Mutating a minibinder against an Anaerostipes family 25 glycosyl hydrolase

The starting design was a 92-residue helical minibinder that sat against a family 25 glycosyl hydrolase from Anaerostipes, mainly through its fifth helix. Nothing here was measured: all structures and outcomes are predictions.

Target sequence: MHRRKGIDVSYADGRIDWRRVREDRIEFAMVRAGFGDGNIDQEFERNARECNRERIPLGIYWFSYAYTREMARREAKQCVEIIRRYRVEYPVAFDFEEDSIDYAREHGVTITKDLATDFTREFCDEIRRSGYRPMFYTNLSDLEDYFDIRRLREYELWLAKYQHVLGVDDVDMWQYSDSGRVRGIRGEVDMDYSFKDYEKRNPTDRHSLCPETRREEE

Starting design: MISSEDIDAMSDAQARRILDRLIEGLRRSRDPQIRRLARILDEAAEGADDSEIKAAWIRGLDRAREEGLELSRNSRQTFRYALRIAMEEDER

Predicted starting complex, target first:
Amino acid sequence: MHRRKGIDVSYADGRIDWRRVREDRIEFAMVRAGFGDGNIDQEFERNARECNRERIPLGIYWFSYAYTREMARREAKQCVEIIRRYRVEYPVAFDFEEDSIDYAREHGVTITKDLATDFTREFCDEIRRSGYRPMFYTNLSDLEDYFDIRRLREYELWLAKYQHVLGVDDVDMWQYSDSGRVRGIRGEVDMDYSFKDYEKRNPTDRHSLCPETRREEE
Amino acid sequence: MISSEDIDAMSDAQARRILDRLIEGLRRSRDPQIRRLARILDEAAEGADDSEIKAAWIRGLDRAREEGLELSRNSRQTFRYALRIAMEEDER
Repeated sequence: MHRRKGIDVSYADGRIDWRRVREDRIEFAMVRAGFGDGNIDQEFERNARECNRERIPLGIYWFSYAYTREMARREAKQCVEIIRRYRVEYPVAFDFEEDSIDYAREHGVTITKDLATDFTREFCDEIRRSGYRPMFYTNLSDLEDYFDIRRLREYELWLAKYQHVLGVDDVDMWQYSDSGRVRGIRGEVDMDYSFKDYEKRNPTDRHSLCPETRREEE
Repeated sequence: MISSEDIDAMSDAQARRILDRLIEGLRRSRDPQIRRLARILDEAAEGADDSEIKAAWIRGLDRAREEGLELSRNSRQTFRYALRIAMEEDER
């Protein structure tokens, strides 16, 4: 299996020495751009600029505090506005997790599978409309409970599973550890494998972007 | 999340200062999971003297797990940052 090794980071990883990350053979990075209603991750601008400067392929994630479909759409628009001045070749991912669900509950909204799936679609469709590759992040438990995969197959899947073997089909990116060690980063960092090359080195290699599902279902 | 070994390696005074700073940082989070963790840690540490503080910290973390608090990636990042800041201020 040919796969690229990457990391995913946010402000929580502190001030990163991206040259040393590159020298430690990291092949891509998923960087948090922001969260909720337009809040920019306090390290985003530096992380994105440094990834571009060091030629580390850059992807994005956004942590969601949406509890309405409109909020999810708005988060995507805010994410796009924030990231457009950087070279973003890897997907832009929707991150909706247990604390998103808890936040919705605090605002009087019970998150169902249909609702979480709708939020994912609102975010991802806006990302696609803006010219980026849409993705969503989840784990096996939440995938079963909160995401109707049949309605989400057109998006890239980023699955957290901290085991030696993935054992799941149709995963595009695998977060395989939350306890990695990488030169240039103090402490533990999230580690990922990408099973696709999202770099735009060869336009005819965009088979994974082929809208086969679109031709059949649109 | 910090391990019990990491906590045990601290002096009692150090653990007290870091835990107090950590709880204060976590309490102000907009993340409900993090505020819940802060409350659990604060309750576990209540009344503990310095010789008991490391054990109280570990019990607080264990209680959080027993109550089913599983931190999402976002919550883990928030905790990690708050802990790092608390530790850096102690190295001042």

On that helix, binder R73 formed salt bridges with target D8 and D95, binder N74 and S75 hydrogen bonded to target D99, and binder Y81 lay against target Y11 and A12. A second patch, binder residues 30 to 35, met target F35, Y65 and the helix carrying D99 and Y103.

Trial 1 was L71S, at a binder loop leucine with no lasting target contact. Upon this mutation, the complex was predicted to form more readily. The serine only grazed target E98, but binder D31 left the like-charged target D99 and settled against target F35 and Y65, hydrogen bonding to the latter. Relief of that repulsion may explain the gain. This variant became the working design.

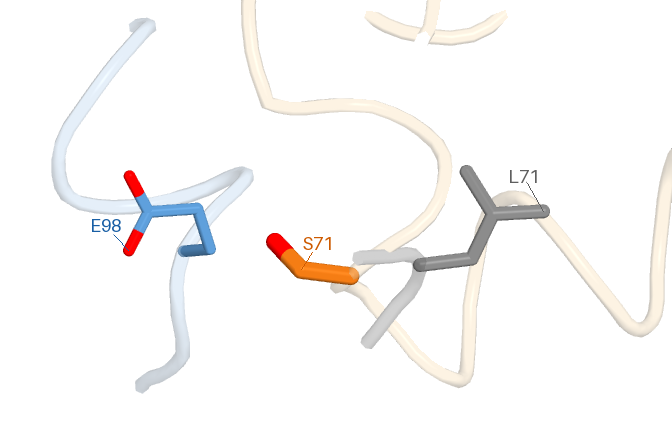
L71S beside target E98, with the old side chain in gray, the new one in orange and target residues in blue. In every panel, a dashed line is a polar contact in that particular model; only those that persist from model to model count as bonds in the text.

Trial 2, R84L, replaced a fifth-helix arginine that hydrogen bonded to the backbone of target R186. The variant showed greatly reduced predicted binding. It could not be placed on the target with confidence, and R84 stayed. A leucine side chain cannot donate a hydrogen bond, so the helix probably lost a tether to that target loop.

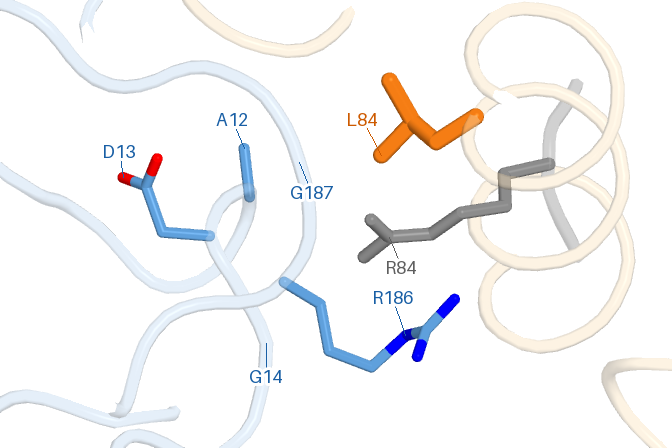
R84L with target A12, D13, G14, R186 and G187.

Trial 3 was P32W, in the binder's third helix, where proline rested against target Y65 and Y103. For predicted binding, the direction was steeply downward. No reliable pose emerged, and the mutation was dropped. Proline is compact and suits the start of a helix, and tryptophan may have disturbed both that geometry and the fit against the tyrosines.

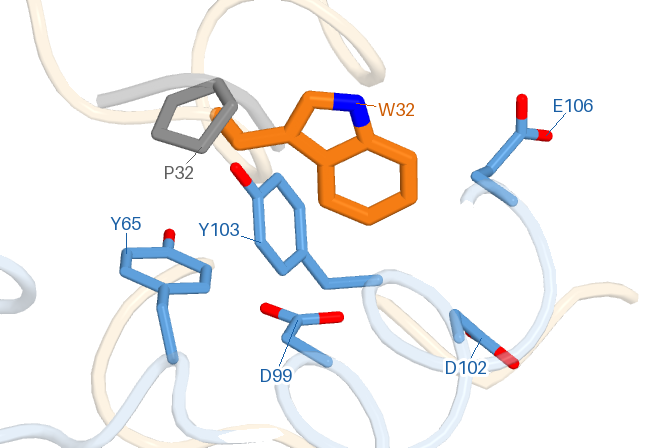
P32W with target Y65, D99, D102, Y103 and E106.

Trial 4, R80E, reversed the charge of a fifth-helix residue paired with target E188. Here's what it did to the binder: it lowered predicted affinity sharply. The binding mode became uncertain, presumably because a salt bridge had given way to repulsion between acids. R80 was retained.

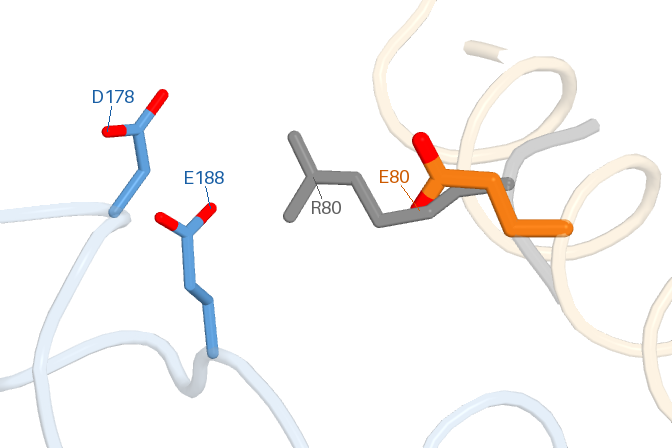
R80E with target D178 and E188.

Trial 5 was T78Q+L83V, both in the fifth helix. Binder T78 had only brushed target Y11 and A12, and L83 had no persistent contact. The modelled interface afterward was plausibly much more stable. The longer Q78 lay against target Y11 and hydrogen bonded to it, while V83 stayed out of contact. Binder S75 gained a backbone hydrogen bond to target D99 as binder S72 lost its bond to that residue. The glutamine's reach is the likelier explanation, though neither mutation was tested alone. Both entered the working design.

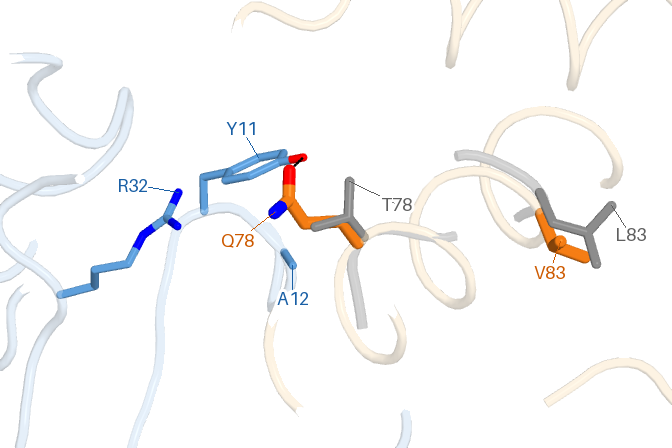
T78Q+L83V with target Y11, A12 and R32.

Trial 6 was R30I+L69A+Q77R+Q78E. Binder R30 had hydrogen bonded to the backbone of target I40, L69 had skimmed target D99, Q77 had bonded to target D190, and Q78 to target Y11. With these mutations, the complex was predicted to form far less readily, and they were discarded.

The new contacts looked attractive. I30 leaned on target F35 and N39, R77 formed salt bridges with target D13 and D190, and E78 held target Y11 while pairing with target R32. However, binder N74 lost its hydrogen bond to target D99, and binder S75 its backbone bond there, although binder S72 regained one. That disturbance may have outweighed the new salt bridges, but no single mutation can be blamed.

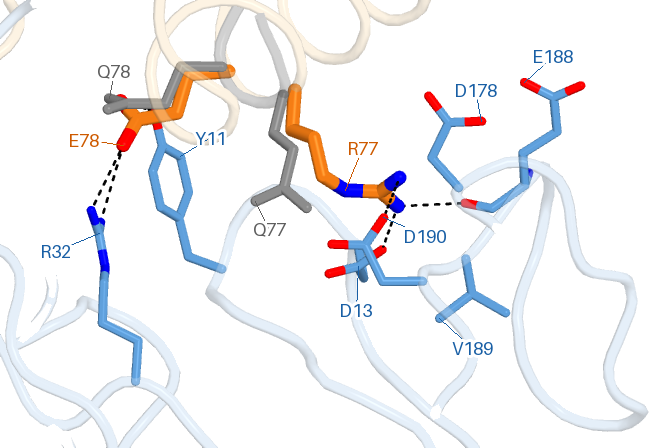
Q77R+Q78E with target Y11, D13, R32, D178, E188 and D190.

Trial 7 was P32R+R36N+Y81V+E88R. Binder P32 had rested on target Y65 and Y103, R36 had paired with target D102 and E106, Y81 had covered target Y11 and A12, and E88 had paired with target R186. This variant showed much weaker predicted binding. It had no dependable pose and was set aside. Losing salt bridges, shrinking an aromatic contact and facing target R186 with another positive charge could each have contributed.

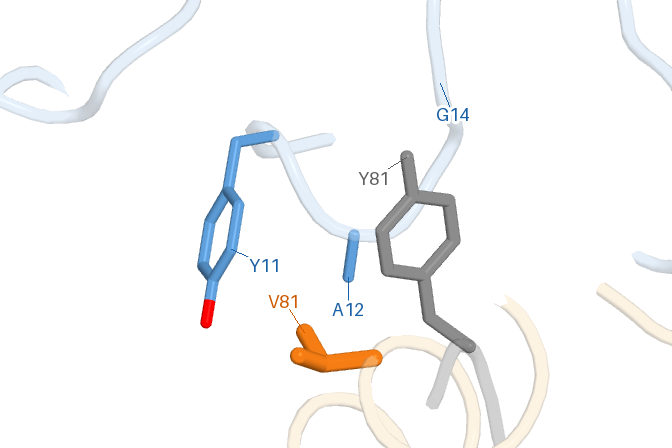
Y81V with target Y11, A12 and G14.

Trial 8 was D31W+S71K+N74V+Q77Y. Binder D31 had engaged target F35 and Y65, and S71 had grazed target E98. Binder N74 had hydrogen bonded to target R32 and D99 beside F63, and Q77 to target D190. Predicted binding moved strongly downward. No convincing placement was found, so the working design stood. Valine cannot reproduce asparagine's side-chain bonds and the new aromatics may have crowded the site, but these effects could not be separated.

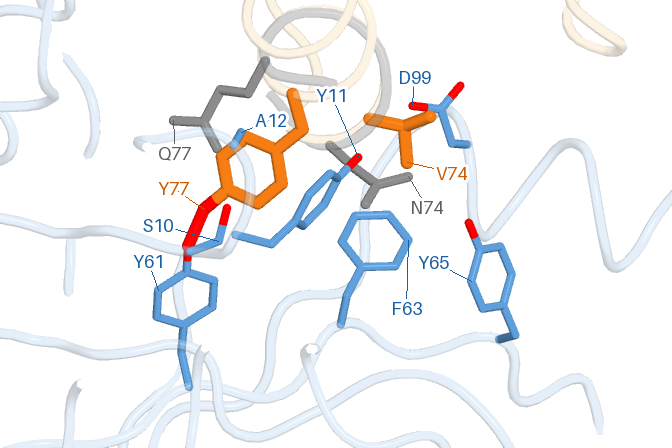
Q77Y+N74V with target Y11, A12, Y61, F63, Y65 and D99.

Trial 9 was R73Y. This binder arginine formed salt bridges with target D8, D95, E97 and D190 and lay against target Y61 and Y137. The mutation cut predicted affinity severely. The variant lacked a trustworthy pose and was not kept. A neutral tyrosine probably left that cluster of acids without a positive partner.

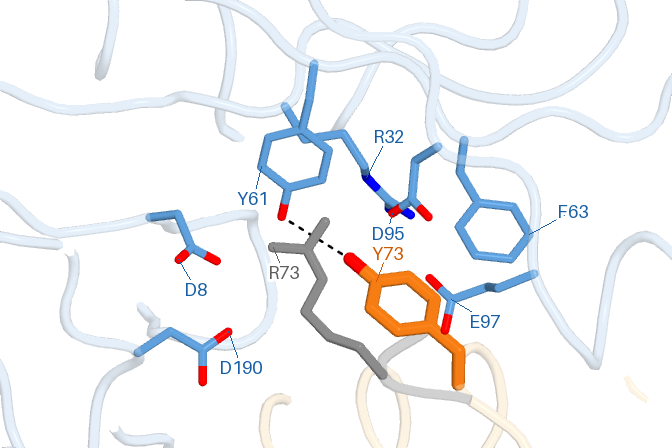
R73Y with target D8, R32, Y61, F63, D95, E97 and D190.

Trial 10 was R30A+S71Y+R73Y+Q77R. Binder R30 had bonded to the backbone of target I40, S71 had grazed target E98, R73 had occupied the acid cluster, and Q77 had bonded to target D190. After these mutations, the modelled interface was plausibly more stable, and the variant became the working design.

Binder R77 now formed salt bridges with target D8 and D190 and hydrogen bonded to target Y137. Binder Y73 nestled against target E97, Y137, A160 and Y162, bonded to target N139, and kept the backbone bond to E97. Y71 rested on target E98, while A30 made only light contact with target F35. Binder S72 regained its bond to target D99, and binder N74 lost its bond to target R32.

The likely lesson is that R77, one helical turn along, took over the job of supplying positive charge, freeing position 73 for aromatic packing. That would explain why R73Y fared so poorly alone, although the mutations at 30 and 71 may also have mattered.

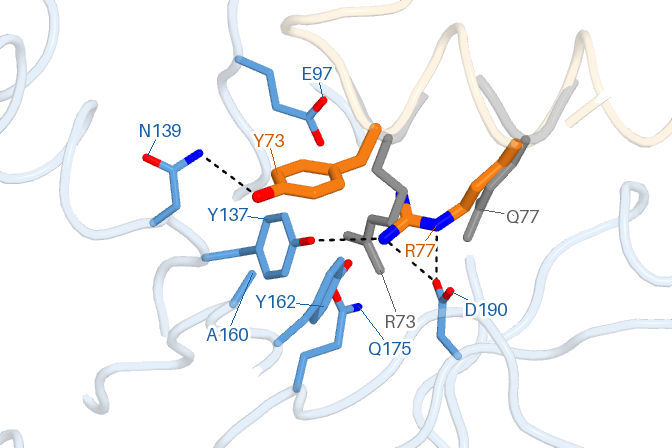
R73Y+Q77R with target E97, Y137, N139, A160, Y162, Q175 and D190.

Trial 11 was P32V+Q33R+S75R+E88P. Binder P32 had touched target Y65 and Y103, Q33 had lain against target Y65 and D99, S75 had hydrogen bonded to target D99, and E88 had paired with target R186. Upon these mutations, the complex was expected to form much less readily. Its arrangement was unresolved, and none was adopted. Arginines near an aspartate sound helpful, but they may have been too bulky here, and proline could have distorted the fifth helix.

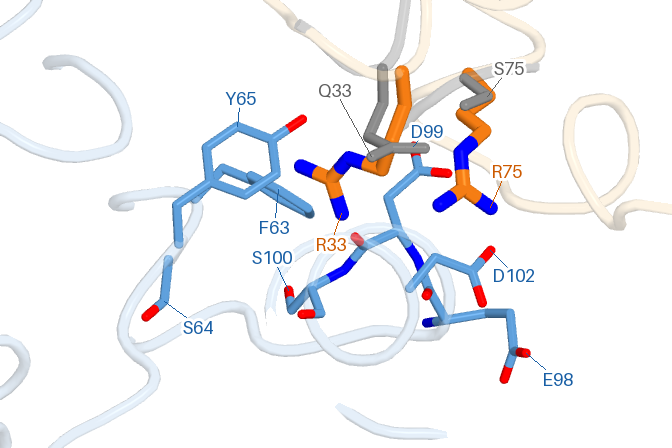
Q33R+S75R laid onto the earlier design's pose, with target F63, Y65, E98, D99 and D102.

Trial 12, A30R, restored the original arginine where the binder's loop alanine had just brushed target F35. The variant showed a large drop in predicted binding. No credible pose remained, and A30 stayed. Earlier working designs had accommodated arginine here, so its effect evidently depended on the other mutations. The contacts did not reveal why.

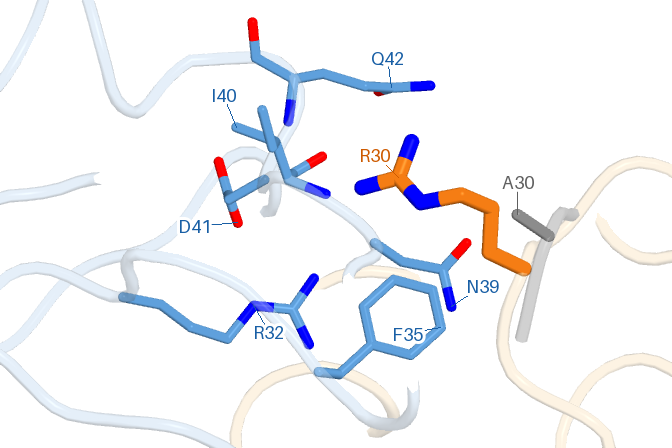
A30R laid onto the earlier design's pose, with target R32, F35, N39, I40, D41 and Q42.

Trial 13 was A30L+S72R. Binder A30 had lightly touched target F35, while S72, just ahead of the fifth helix, had hydrogen bonded to target E97 and D99. The direction for predicted binding was sharply downward. The pair gave no well-defined complex and was left behind. Both mutations enlarged small residues, so crowding is plausible, as is the loss of the serine's short-range bonds.

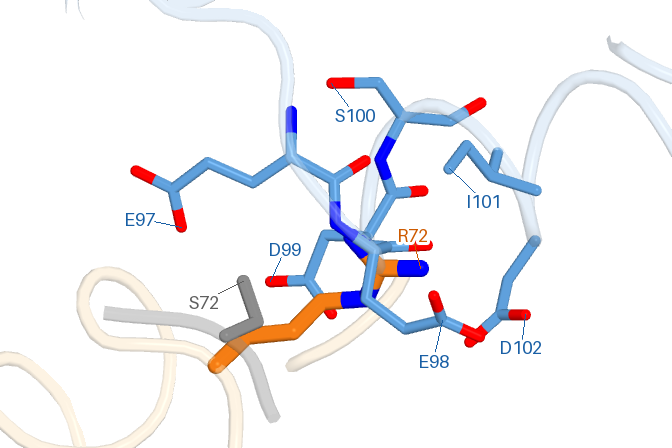
S72R laid onto the earlier design's pose, with target E97, E98, D99 and D102.

Trial 14, P32I, revisited the binder proline lying against target Y65 and Y103. This lowered predicted affinity heavily. The pose was again uncertain, and proline stayed. Since isoleucine fared poorly just as tryptophan had, a hydrophobic side chain was apparently insufficient. Proline's particular shape or backbone restraint probably mattered.

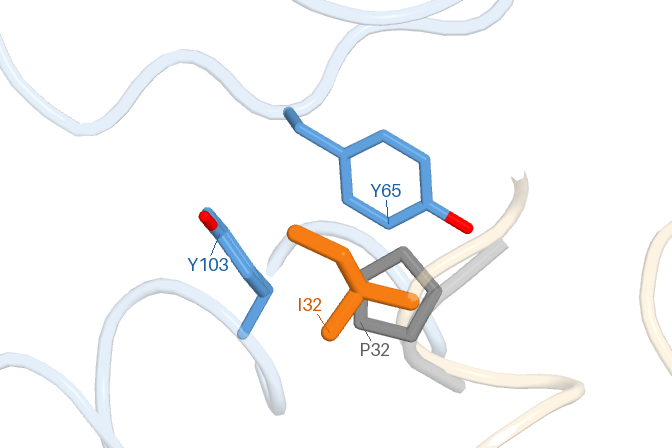
P32I with target Y65 and Y103.

Trial 15 was S75L+R77K+Q78D+E88H. Binder S75 had bonded to target D99, R77 to target D8, D190 and Y137, Q78 to target Y11, and E88 to target R186. The modelled interface after this was plausibly far less stable. The variant could not be positioned reliably and was rejected. Lysine keeps the charge but lacks arginine's broad hydrogen-bonding head, and the other mutations shortened or removed polar partners, so several losses may have added up.

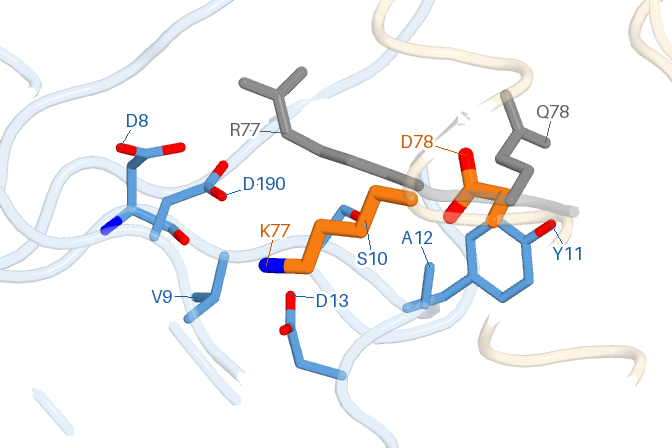
R77K+Q78D laid onto the earlier design's pose, with target D8, S10, Y11, A12, D13 and D190.

Trial 16 was D31M+P32F+Y73L+N74M. Binder D31 had held target F35 and Y65, P32 had met target Y65 and Y103, Y73 had packed around target Y137 and bonded to N139, and N74 had bonded to target E97 and D99. With these replacements, the complex was predicted to form far less readily. No clear pose resulted, and the working design was unchanged. Hydrophobic side chains probably could not stand in for the polar ones, though losing the proline might have been enough by itself.

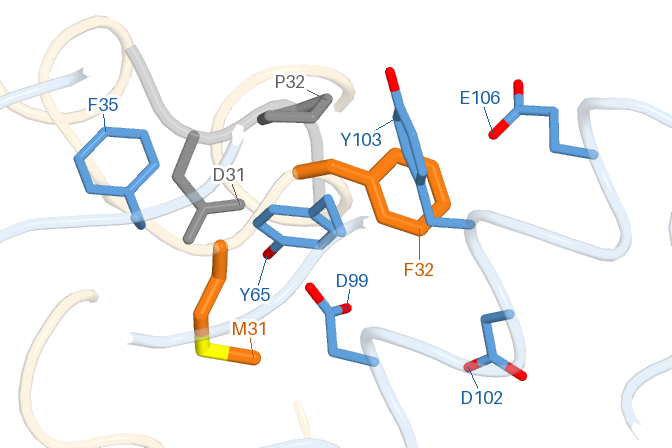
P32F+D31M with target F35, Y65, D99, D102, Y103 and E106.

The best design overall came from trial 10 and differed from the start by R30A+L71Y+R73Y+Q77R+T78Q+L83V. Its predicted binding was far better than the starting design's, and its interface was modelled with confidence.

Final design: MISSEDIDAMSDAQARRILDRLIEGLRRSADPQIRRLARILDEAAEGADDSEIKAAWIRGLDRAREEGLEYSYNSRRQFRYAVRIAMEEDER

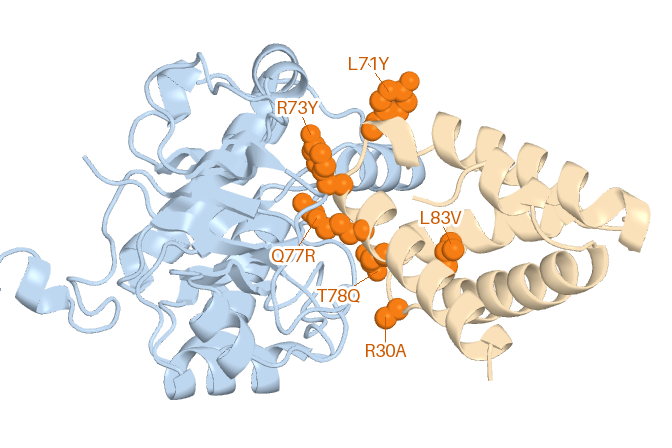
The whole final complex, with the target in pale blue, the binder in pale orange and side chains that differ from the start as orange spheres.

For this target, the predictions favored a binder arginine reaching into the acid cluster around target D8 and D190, best supplied from position 77 with tyrosine at 73 packing alongside. They favored compact polar residues at binder 72, 74 and 75 facing target E97 and D99, and binder Q78 and Y81 against target Y11. Farther along, binder R80 paired with target E188, while binder R84 and E88 held target R186. At the second patch, they favored proline at binder 32, flanked by D31 and Q33 against target Y65, with binder R36 facing target D102 and E106. Support was most direct for P32, R80, R84 and, in the final setting, A30, where single mutations isolated the effect.

The predictions argued against replacing that proline, putting an acid opposite target E188, or leaving the acid cluster without a positive partner. Less conclusively, they disfavored bulky or hydrophobic replacements for the small polar residues around target D99.